User: Which surface does this antibody Fv cover on the Nif11 domain-containing protein from Prochlorothrix hollandica?

Target: MSQPLNPTVSAFSQALERSPQHLERLRSFTSPLEVVTLAQDMGFELSPGDTKDLFQQAYLQWWSRIDPQFQPLFDTLRTDPALNHRHRDCKTPADVLALAAELGYPMTLAELQTLAAVALAQPGFSCEKLWFQSLGLGTV

Starting Fv: VH: EVQLQQSGAELVRPGALVKLSCKASGFTSTYNLMHWVKQRPEQGLELIGWILRSYGFTIYDPKFQDKASITADTSSNTAYLQLSSLTSEDTAVYYCARRGPGLRLYWGQGTTLTVSS VL: DIKMTQSPSSMSASLGESVTITCKASRDIKNSLSWYQQKPWKSPKTLIYYTNRLADGVPSRFSGSGSGQDYSLTISSLESDDTATYYCLQFRSNLQTFGSGTKLELK

Here is the predicted structure of the unmutated complex.
């Protein structure tokens, strides 16, 4: 990790990983900001900066483990505001495949399912888990 | 098309420190992934490591962990390779390369480093 | 840690012949492999990416194949311009590794 660890985020993440009950609540989330309420119920006050760090840390964990062919695609989708908006507007796996192809990263459904599987295998919270779940890729 | 311009050749003494640069022109988001590769005379290519410039996230080959430091300056579209405690083993051509679609690398012209005792 | 075993280390061939260079990975790399050509005193140039896709401007006499652990670069109808060293590179892991190279010379 090239960035300093956030102590609040680290403490919350460790507590969450030790709590099957709270981990199970993640499966019912429909919005990433529900994690703030979960953290509060567990005794953690996440500032807006803490929440940003939590999302970024989970994103980089996922991003570093996916097929390298798609790493530049998702970096672009994360860092370009217009493309980030289009990324979040995807409603179906086909929308994602079309966007990826438009950007020069043709992708099969099987490859997209593998990207989702990497996210779902991570312990704890991530926006990527919620996004893939919203596309119908959250259960194998 | 993105082009990579590397800094000029260096002749340095053992024990010194050197910082090599790689500047991208024709900016696209795909050059955020910048690799550094070493090639000793008449030898093969070795990955030193790479950086995701947008986050400063780096990966190093363990054999370069204590030798190399990869950094970036996003305001100037420049990545850097710093090499410390130089020895004759560090005499090589050093390439930067950006990652593009489909696992492609697009290479700079290389910088020759000569460490002379 | 994925080891790439490239063979042969060198070869000689005549104009118009076909040659095949191989790379074997120490584990399944899921087609995440590229091939590079390097001429003396020049930067490497991408030939093939993602196992079998030709880079822009690369002649169709270059082709790539393989899956799992076993990958090949084939150069059909050799031309004098093909004298170079050829490298594979795996992208399956965040610690990418090159093959040791194959020096191709014309007879």
């Amino acid at each position: 990790m090239s960035q300093p660890l956030n102590p609040t985020v680290s403490a919350f993440s460790q507590a969450l990983e030790r709590s099957p009950q709270h981990l199970e609540r993640l499966r019912s989330f429909t919005s990433p900001l529900e994690v703030v309420t979960l953290a509060q119920d567990m005794g953690f006050e996440l500032s807006p900066g803490d929440t940003k760090d939590l999302f970024q840390q989970a994103y980089l964990q996922w991003w570093s483990r996916i097929d390298p062919q798609f790493q530049p695609l998702f970096d672009t989708l994360r860092t370009d505001p217009a493309l980030n908006h289009r990324h979040r507007d995807c409603k179906t796996p086909a929308d994602v495949l079309a966007l990826a192809a438009e950007l020069g990263y043709p992708m099969t459904l099987a490859e997209l399912q593998t990207l989702a599987a990497v996210a779902l295998a991570q312990p704890g919270f991530s926006c990527e888990k919620l996004w893939f779940q919203s596309l119908g890729l959250g259960t194998v | 098309e993105v082009q990579l311009q590397q800094s000029g050749a260096e002749l340095v003494r053992p024990g010194a420190l050197v910082k090599l640069s790689c500047k991208a022109s024709g900016f696209t988001s795909t050059y955020n992934l910048m690799h550094w590769v070493k090639q000793r005379p008449e030898q093969g290519l070795e990955l030193i490591g790479w950086i995701l410039r947008s986050y400063g996230f780096t990966i190093y080959d363990p054999k370069f962990q204590d030798k190399a430091s990869i950094t970036a300056d996003t305001s100037s579209n420049t990545a850097y390779l710093q090499l410390s405690s130089l020895t004759s083993e560090d005499t090589a051509v050093y390439y930067c390369a950006r990652r593009g679609p489909g696992l492609r690398l697009y290479w700079g012209q290389g910088t020759t480093l000569t460490v002379s005792s | 840690d994925i080891k790439m075993t490239q063979s042969p280390s060198s070869m000689s061939a005549s104009l118009g012949e076909s040659v095949t260079i191989t790379c074997k990975a120490s584990r399944d790399i899921k087609n995440s492999l590229s091939w590079y050509q390097q001429k003396p005193w020049k930067s490497p140039k991408t030939l093939i990416y993602y196992t079998n896709r030709l880079a822009d401007g690369v002649p169709s006499r270059f082709s790539g194949s393989g899956s799992g652990q076993d990958y090949s670069l084939t150069i059909s109808s050799l031309e004098s311009d093909d004298t170079a060293t050829y490298y594979c590179l795996q992208f399956r892991s965040n610690l990418q590794t090159f093959g040791s190279g194959t020096k191709l010379e014309l007879k």

Advisor: It covers a mostly helical stretch from Q56 to T79, plus loop residue Y105. Numbering is sequential along each chain; binder residues are marked heavy or light, and the rest are the target's. All structures and outcomes here are computed, not measured. Each variant is compared with the reference, the best design so far.

User: What about heavy Y31->D, heavy G102->N and light S32->Y? Neither heavy residue has a steady contact, and light S32 only grazes D67.

Advisor: This variant is expected to help greatly and becomes the reference. Light Y32 packs against D67 and hydrogen-bonds to D67 and Q69, while the two heavy positions still make no steady contact. Tyrosine's reach is a likely reason, though no change is tested alone.

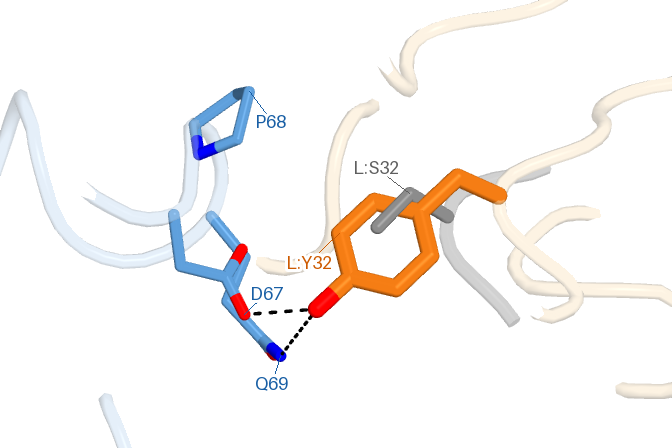
Light S32->Y beside D67, P68 and Q69, with the old side chain gray, the new one orange and target residues blue. These views use one predicted model apiece and draw its polar contacts as dashes; a bond that most other predictions lack is treated as absent in the text.

User: Next are heavy L33->F, F57->L and R99->F. Heavy L33 lies against W63 and P72, heavy F57 against W63 and S64, and heavy R99 hydrogen-bonds to Q71.

Advisor: They are expected to hurt badly. No reliable pose emerges, so contacts cannot explain it, although phenylalanine cannot supply arginine's hydrogen bond.

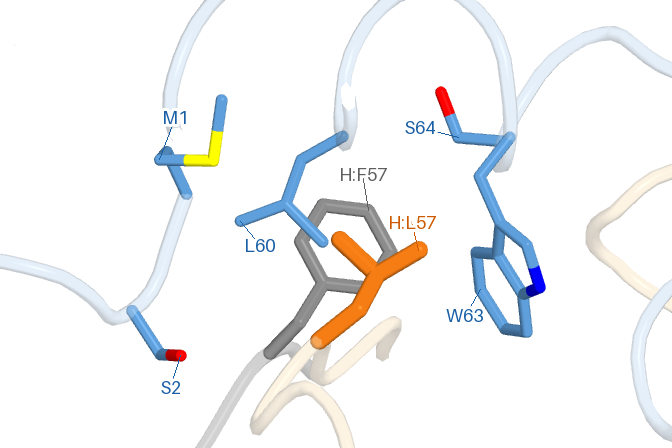
Heavy F57->L laid onto the reference pose, near L60, W63 and S64.

User: And heavy L33->I, L52->E and R99->I? Besides those same two positions, this alters heavy L52, which touches W63 and D75.

Advisor: Expect these to hurt severely too. The placement is uncertain, but glutamate beside D75 may bring charge repulsion.

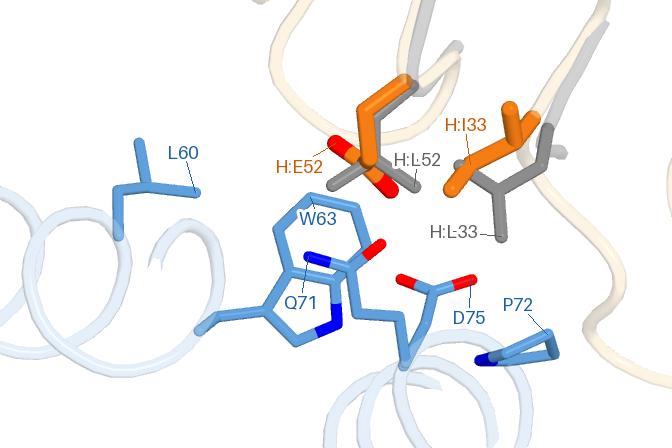
Heavy L33->I and L52->E overlaid on the reference pose, with W63, P72 and D75.

User: How about heavy L33->F, T58->S and L103->P? Heavy L33 rests on W63 and P72, heavy T58 brushes S2, and heavy L103 covers P68 and Q69.

Advisor: The combination is expected to hurt greatly. The model cannot settle on a pose; proline might distort the CDR-H3 loop, but that is conjecture.

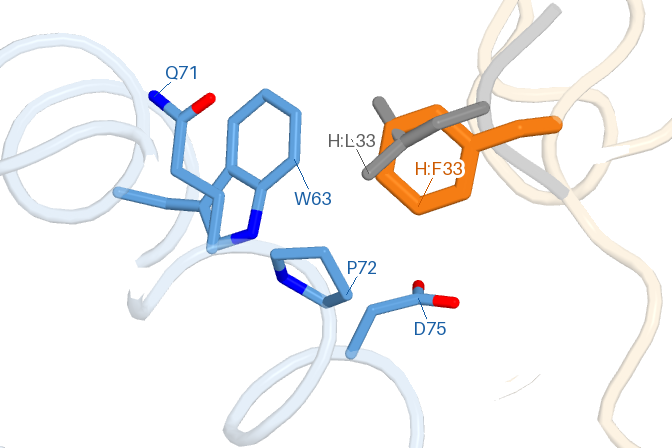
Heavy L33->F with W63, Q71, P72 and D75.

User: Suppose we take heavy L33->I, G56->S and L103->R. Heavy G56 has no steady partner, and the other two sit as before.

Advisor: That is expected to hurt badly. Heavy I33 keeps W63 but loses P72, and heavy S56 just reaches S2. Heavy R103 forms a salt bridge with D67 but leaves P68, while light Y32 loses its hold on D67. The new bridge may come at the tyrosine's expense.

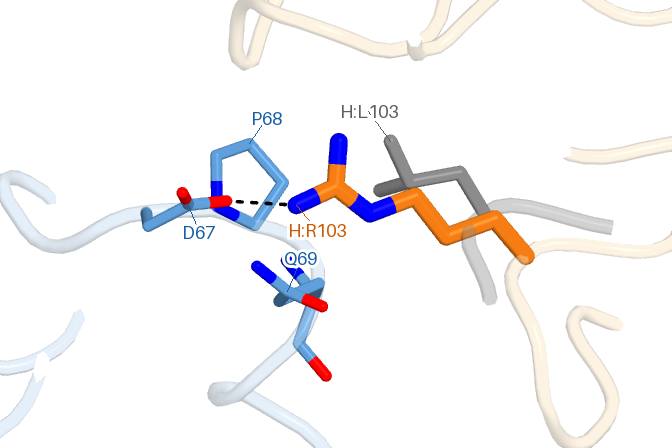
Heavy L103->R near D67, P68 and Q69.

User: What of heavy L52->K, Y55->F and G56->Q? Heavy L52 touches W63 and D75, and heavy G56 nothing steadily. Heavy Y55 packs against Q56, Y59, L60 and R78, hydrogen-bonding to R78 and, by its backbone, Q3.

Advisor: Little difference is expected, so the reference stays. Heavy K52 lies along L60 and W63 and forms a salt bridge with D75. Heavy F55 keeps only Q56 and L60, and heavy Q56 finds no partner. The pose shifts, and heavy N32 and S54 lose their hydrogen bonds to D75. Gains and losses plausibly cancel.

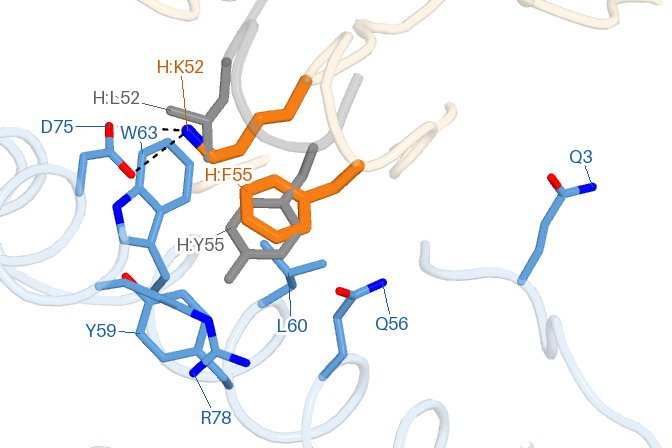
Heavy Y55->F and L52->K with L60, W63, D75 and R78.

User: Then heavy T30->S, F57->T and P101->L? Heavy T30 skims P72, T76 and Y105, heavy F57 meets W63 and S64, and heavy P101 leans on Y105.

Advisor: These are expected to hurt a great deal. With no trustworthy pose the cause is unclear, though threonine offers much less packing surface than phenylalanine.

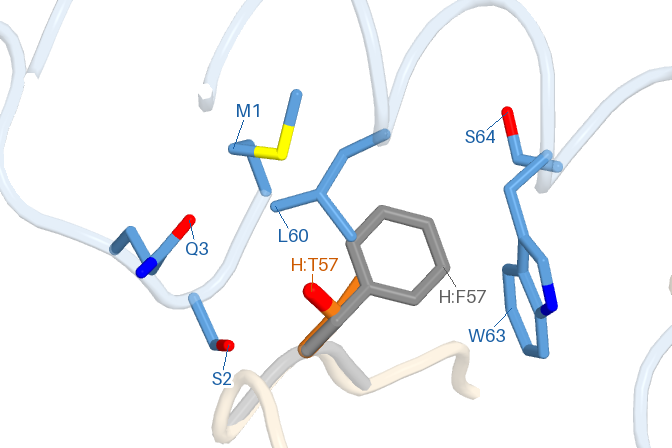
Heavy F57->T placed on the reference pose, near L60, W63 and S64.

User: Consider heavy L52->K, heavy P101->R and light N94->R. The first two touch W63 with D75, and Y105, respectively; light N94 hydrogen-bonds to Q71 and the S64 backbone.

Advisor: This variant is expected to help, and it becomes the reference. Heavy K52 again pairs with D75 in a shifted pose. Heavy R101 packs against P72 and hydrogen-bonds to its backbone, T76 and Y105. Light R94 hydrogen-bonds to Q61 and S64 and lies against R65 despite their like charges. The long side chains probably add enough polar contacts to outweigh the bonds heavy N32 and S54 lose with D75, but the credit is shared.

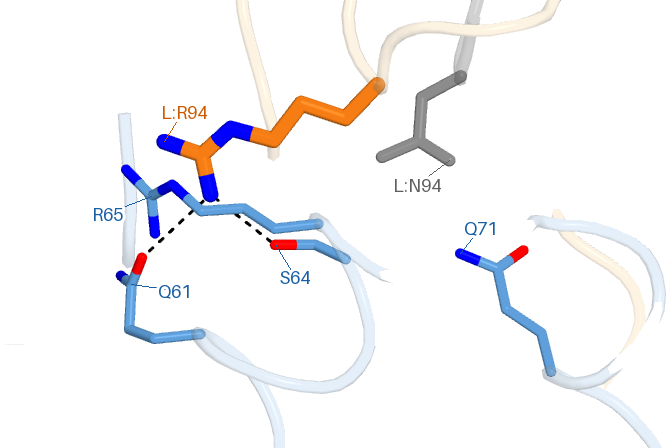
Light N94->R with Q61, S64, R65 and Q71.

User: What about heavy D31->N, heavy T58->W and light Y32->F? Heavy D31 sits near the like-charged D75, heavy T58 now has no steady contact, and light Y32 hydrogen-bonds to D67 and Q69.

Advisor: They are expected to hurt greatly. Light F32 still packs against D67 and P68 but loses both hydrogen bonds, suggesting the hydroxyl matters. Heavy N31 grazes D75 and T79, and heavy W58 meets S2, Q3 and P4, which could also contribute.

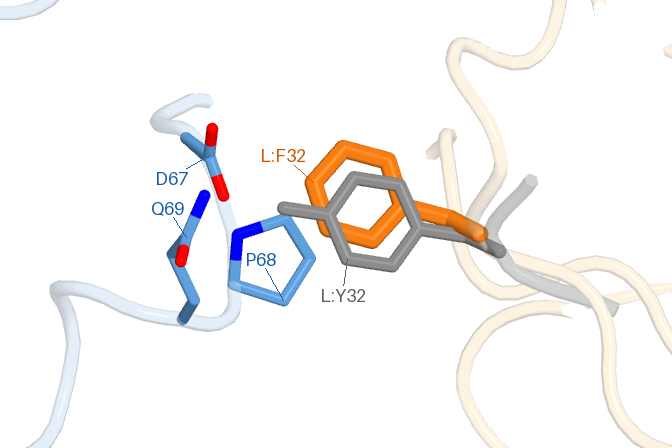
Light Y32->F beside D67, P68 and Q69.

User: And heavy F57->S, heavy R99->K and light Y32->P? Heavy F57 now covers L60, Q61 and S64, heavy R99 bonds to Q71, and light Y32 to D67 and Q69.

Advisor: Expect them to hurt severely. No dependable pose is predicted, though removing two aromatic rings probably costs packing.

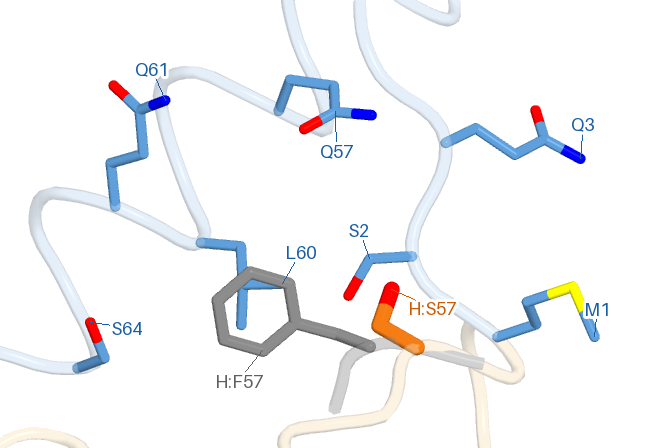
Heavy F57->S near L60, Q61 and S64.

User: How do heavy K52->L, heavy R99->K and light F91->L fare? The heavy residues hold D75 and Q71, respectively, and light F91 brushes P68.

Advisor: Together they are expected to hurt badly. Heavy L52 keeps only W63, heavy K99 loses the Q71 hydrogen bond, and light L91 still brushes P68. The missing polar links are the likely cause, and positive charge alone seems not to replace arginine.

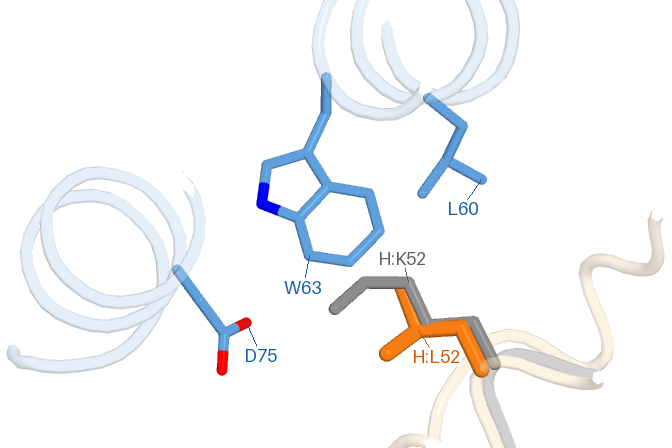
Heavy K52->L with L60, W63 and D75.

User: Take heavy Y55->R, heavy F57->V and light Y32->L. These rings sit at Q56, L60 and R78; at L60, Q61 and S64; and at D67 to Q69, respectively.

Advisor: This is expected to hurt greatly. The pose is too uncertain to interpret, but arginine near R78 could add repulsion to the loss of three rings.

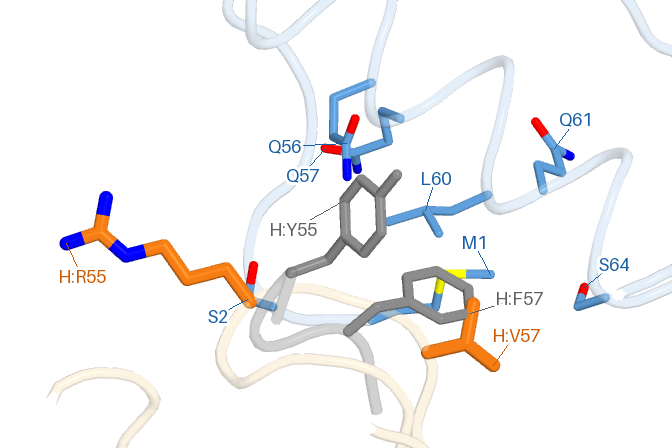
Heavy F57->V and Y55->R near Q56, L60, Q61 and S64.

User: What about heavy R99->I, heavy R101->S and light R92->M? Heavy R99 bonds to Q71, heavy R101 to P72, T76 and Y105, and light R92 skims R65 through P68.

Advisor: The variant is expected to hurt. Neither new heavy residue keeps a steady contact, light M92 only grazes P68, and heavy L103 comes off P68. The shorter side chains probably cannot reach the arginines' partners.

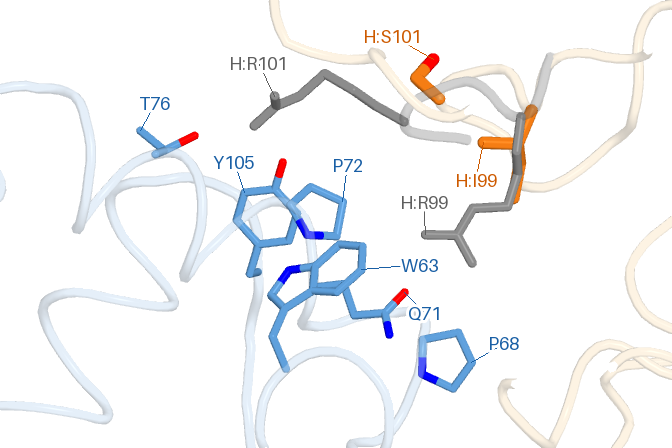
Heavy R101->S and R99->I with Q71, P72, T76 and Y105.

User: And heavy G56->Q, heavy F57->L and light R94->S? Heavy G56 has no steady contact, heavy F57 covers L60, Q61 and S64, and light R94 engages Q61, S64 and R65.

Advisor: These are expected to hurt a great deal. Heavy Q56 meets P4, heavy L57 touches M1 through Q3 and L60, and light S94 keeps just a bond to the S64 backbone. Contacts with the target's N-terminus seem a poor trade for those around Q61.

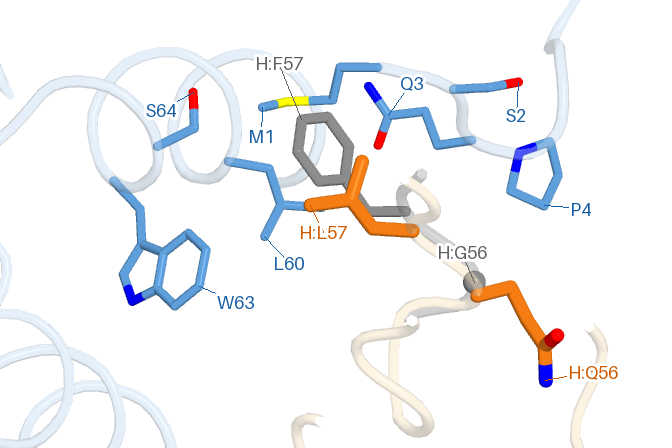
Heavy F57->L and G56->Q with M1 through P4, L60 and S64.

User: Then heavy F57->L, T58->Q and L103->T? Heavy F57 lies on L60, Q61 and S64, heavy T58 lacks a steady partner, and heavy L103 rests on P68.

Advisor: They are expected to hurt badly. No convincing pose is found, so lost hydrophobic packing is only a guess.

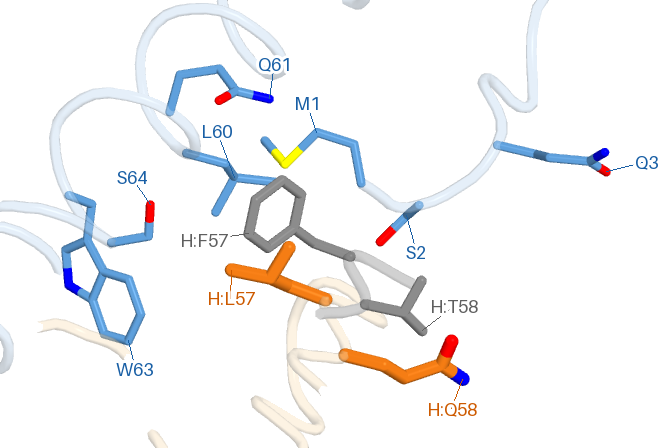
Heavy F57->L and T58->Q near L60, Q61 and S64.

User: Which design is best overall?

Advisor: The reference carrying heavy Y31->D, L52->K, P101->R and G102->N with light S32->Y and N94->R. Its interface is confidently modelled, and these changes are expected to help greatly over the start.

Final Fv: VH: EVQLQQSGAELVRPGALVKLSCKASGFTSTDNLMHWVKQRPEQGLELIGWIKRSYGFTIYDPKFQDKASITADTSSNTAYLQLSSLTSEDTAVYYCARRGRNLRLYWGQGTTLTVSS VL: DIKMTQSPSSMSASLGESVTITCKASRDIKNYLSWYQQKPWKSPKTLIYYTNRLADGVPSRFSGSGSGQDYSLTISSLESDDTATYYCLQFRSRLQTFGSGTKLELK

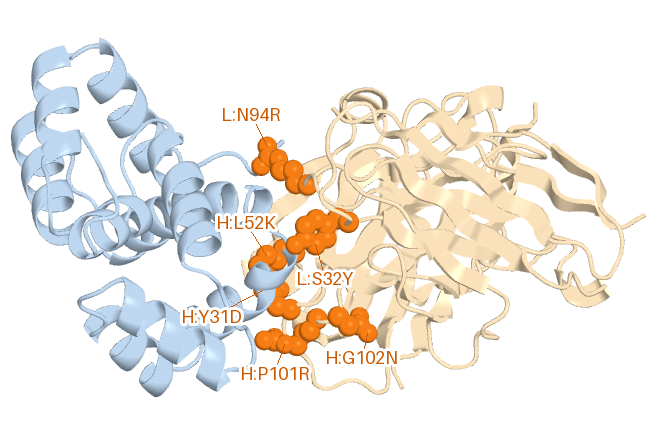
The final complex, with the target pale blue, the binder pale orange and the changed side chains as orange spheres.

User: So what does this target want from a binder?

Advisor: The predictions favor hydrophobic cover from L60 to S64, supplied by heavy L33, W50, Y55 and F57, with heavy L103 on P68. Around this they favor long side chains with polar tips: light Y32 for D67 and Q69, heavy K52 for D75, heavy R99 for Q71, heavy R101 for P72, T76 and Y105, and light R94 for Q61 and S64.

They disfavor replacing heavy L33, F57, R99 or L103, removing light Y32's hydroxyl, and trading helix contacts for the target's N-terminus. Because changes always come in groups, each single-position preference remains an inference.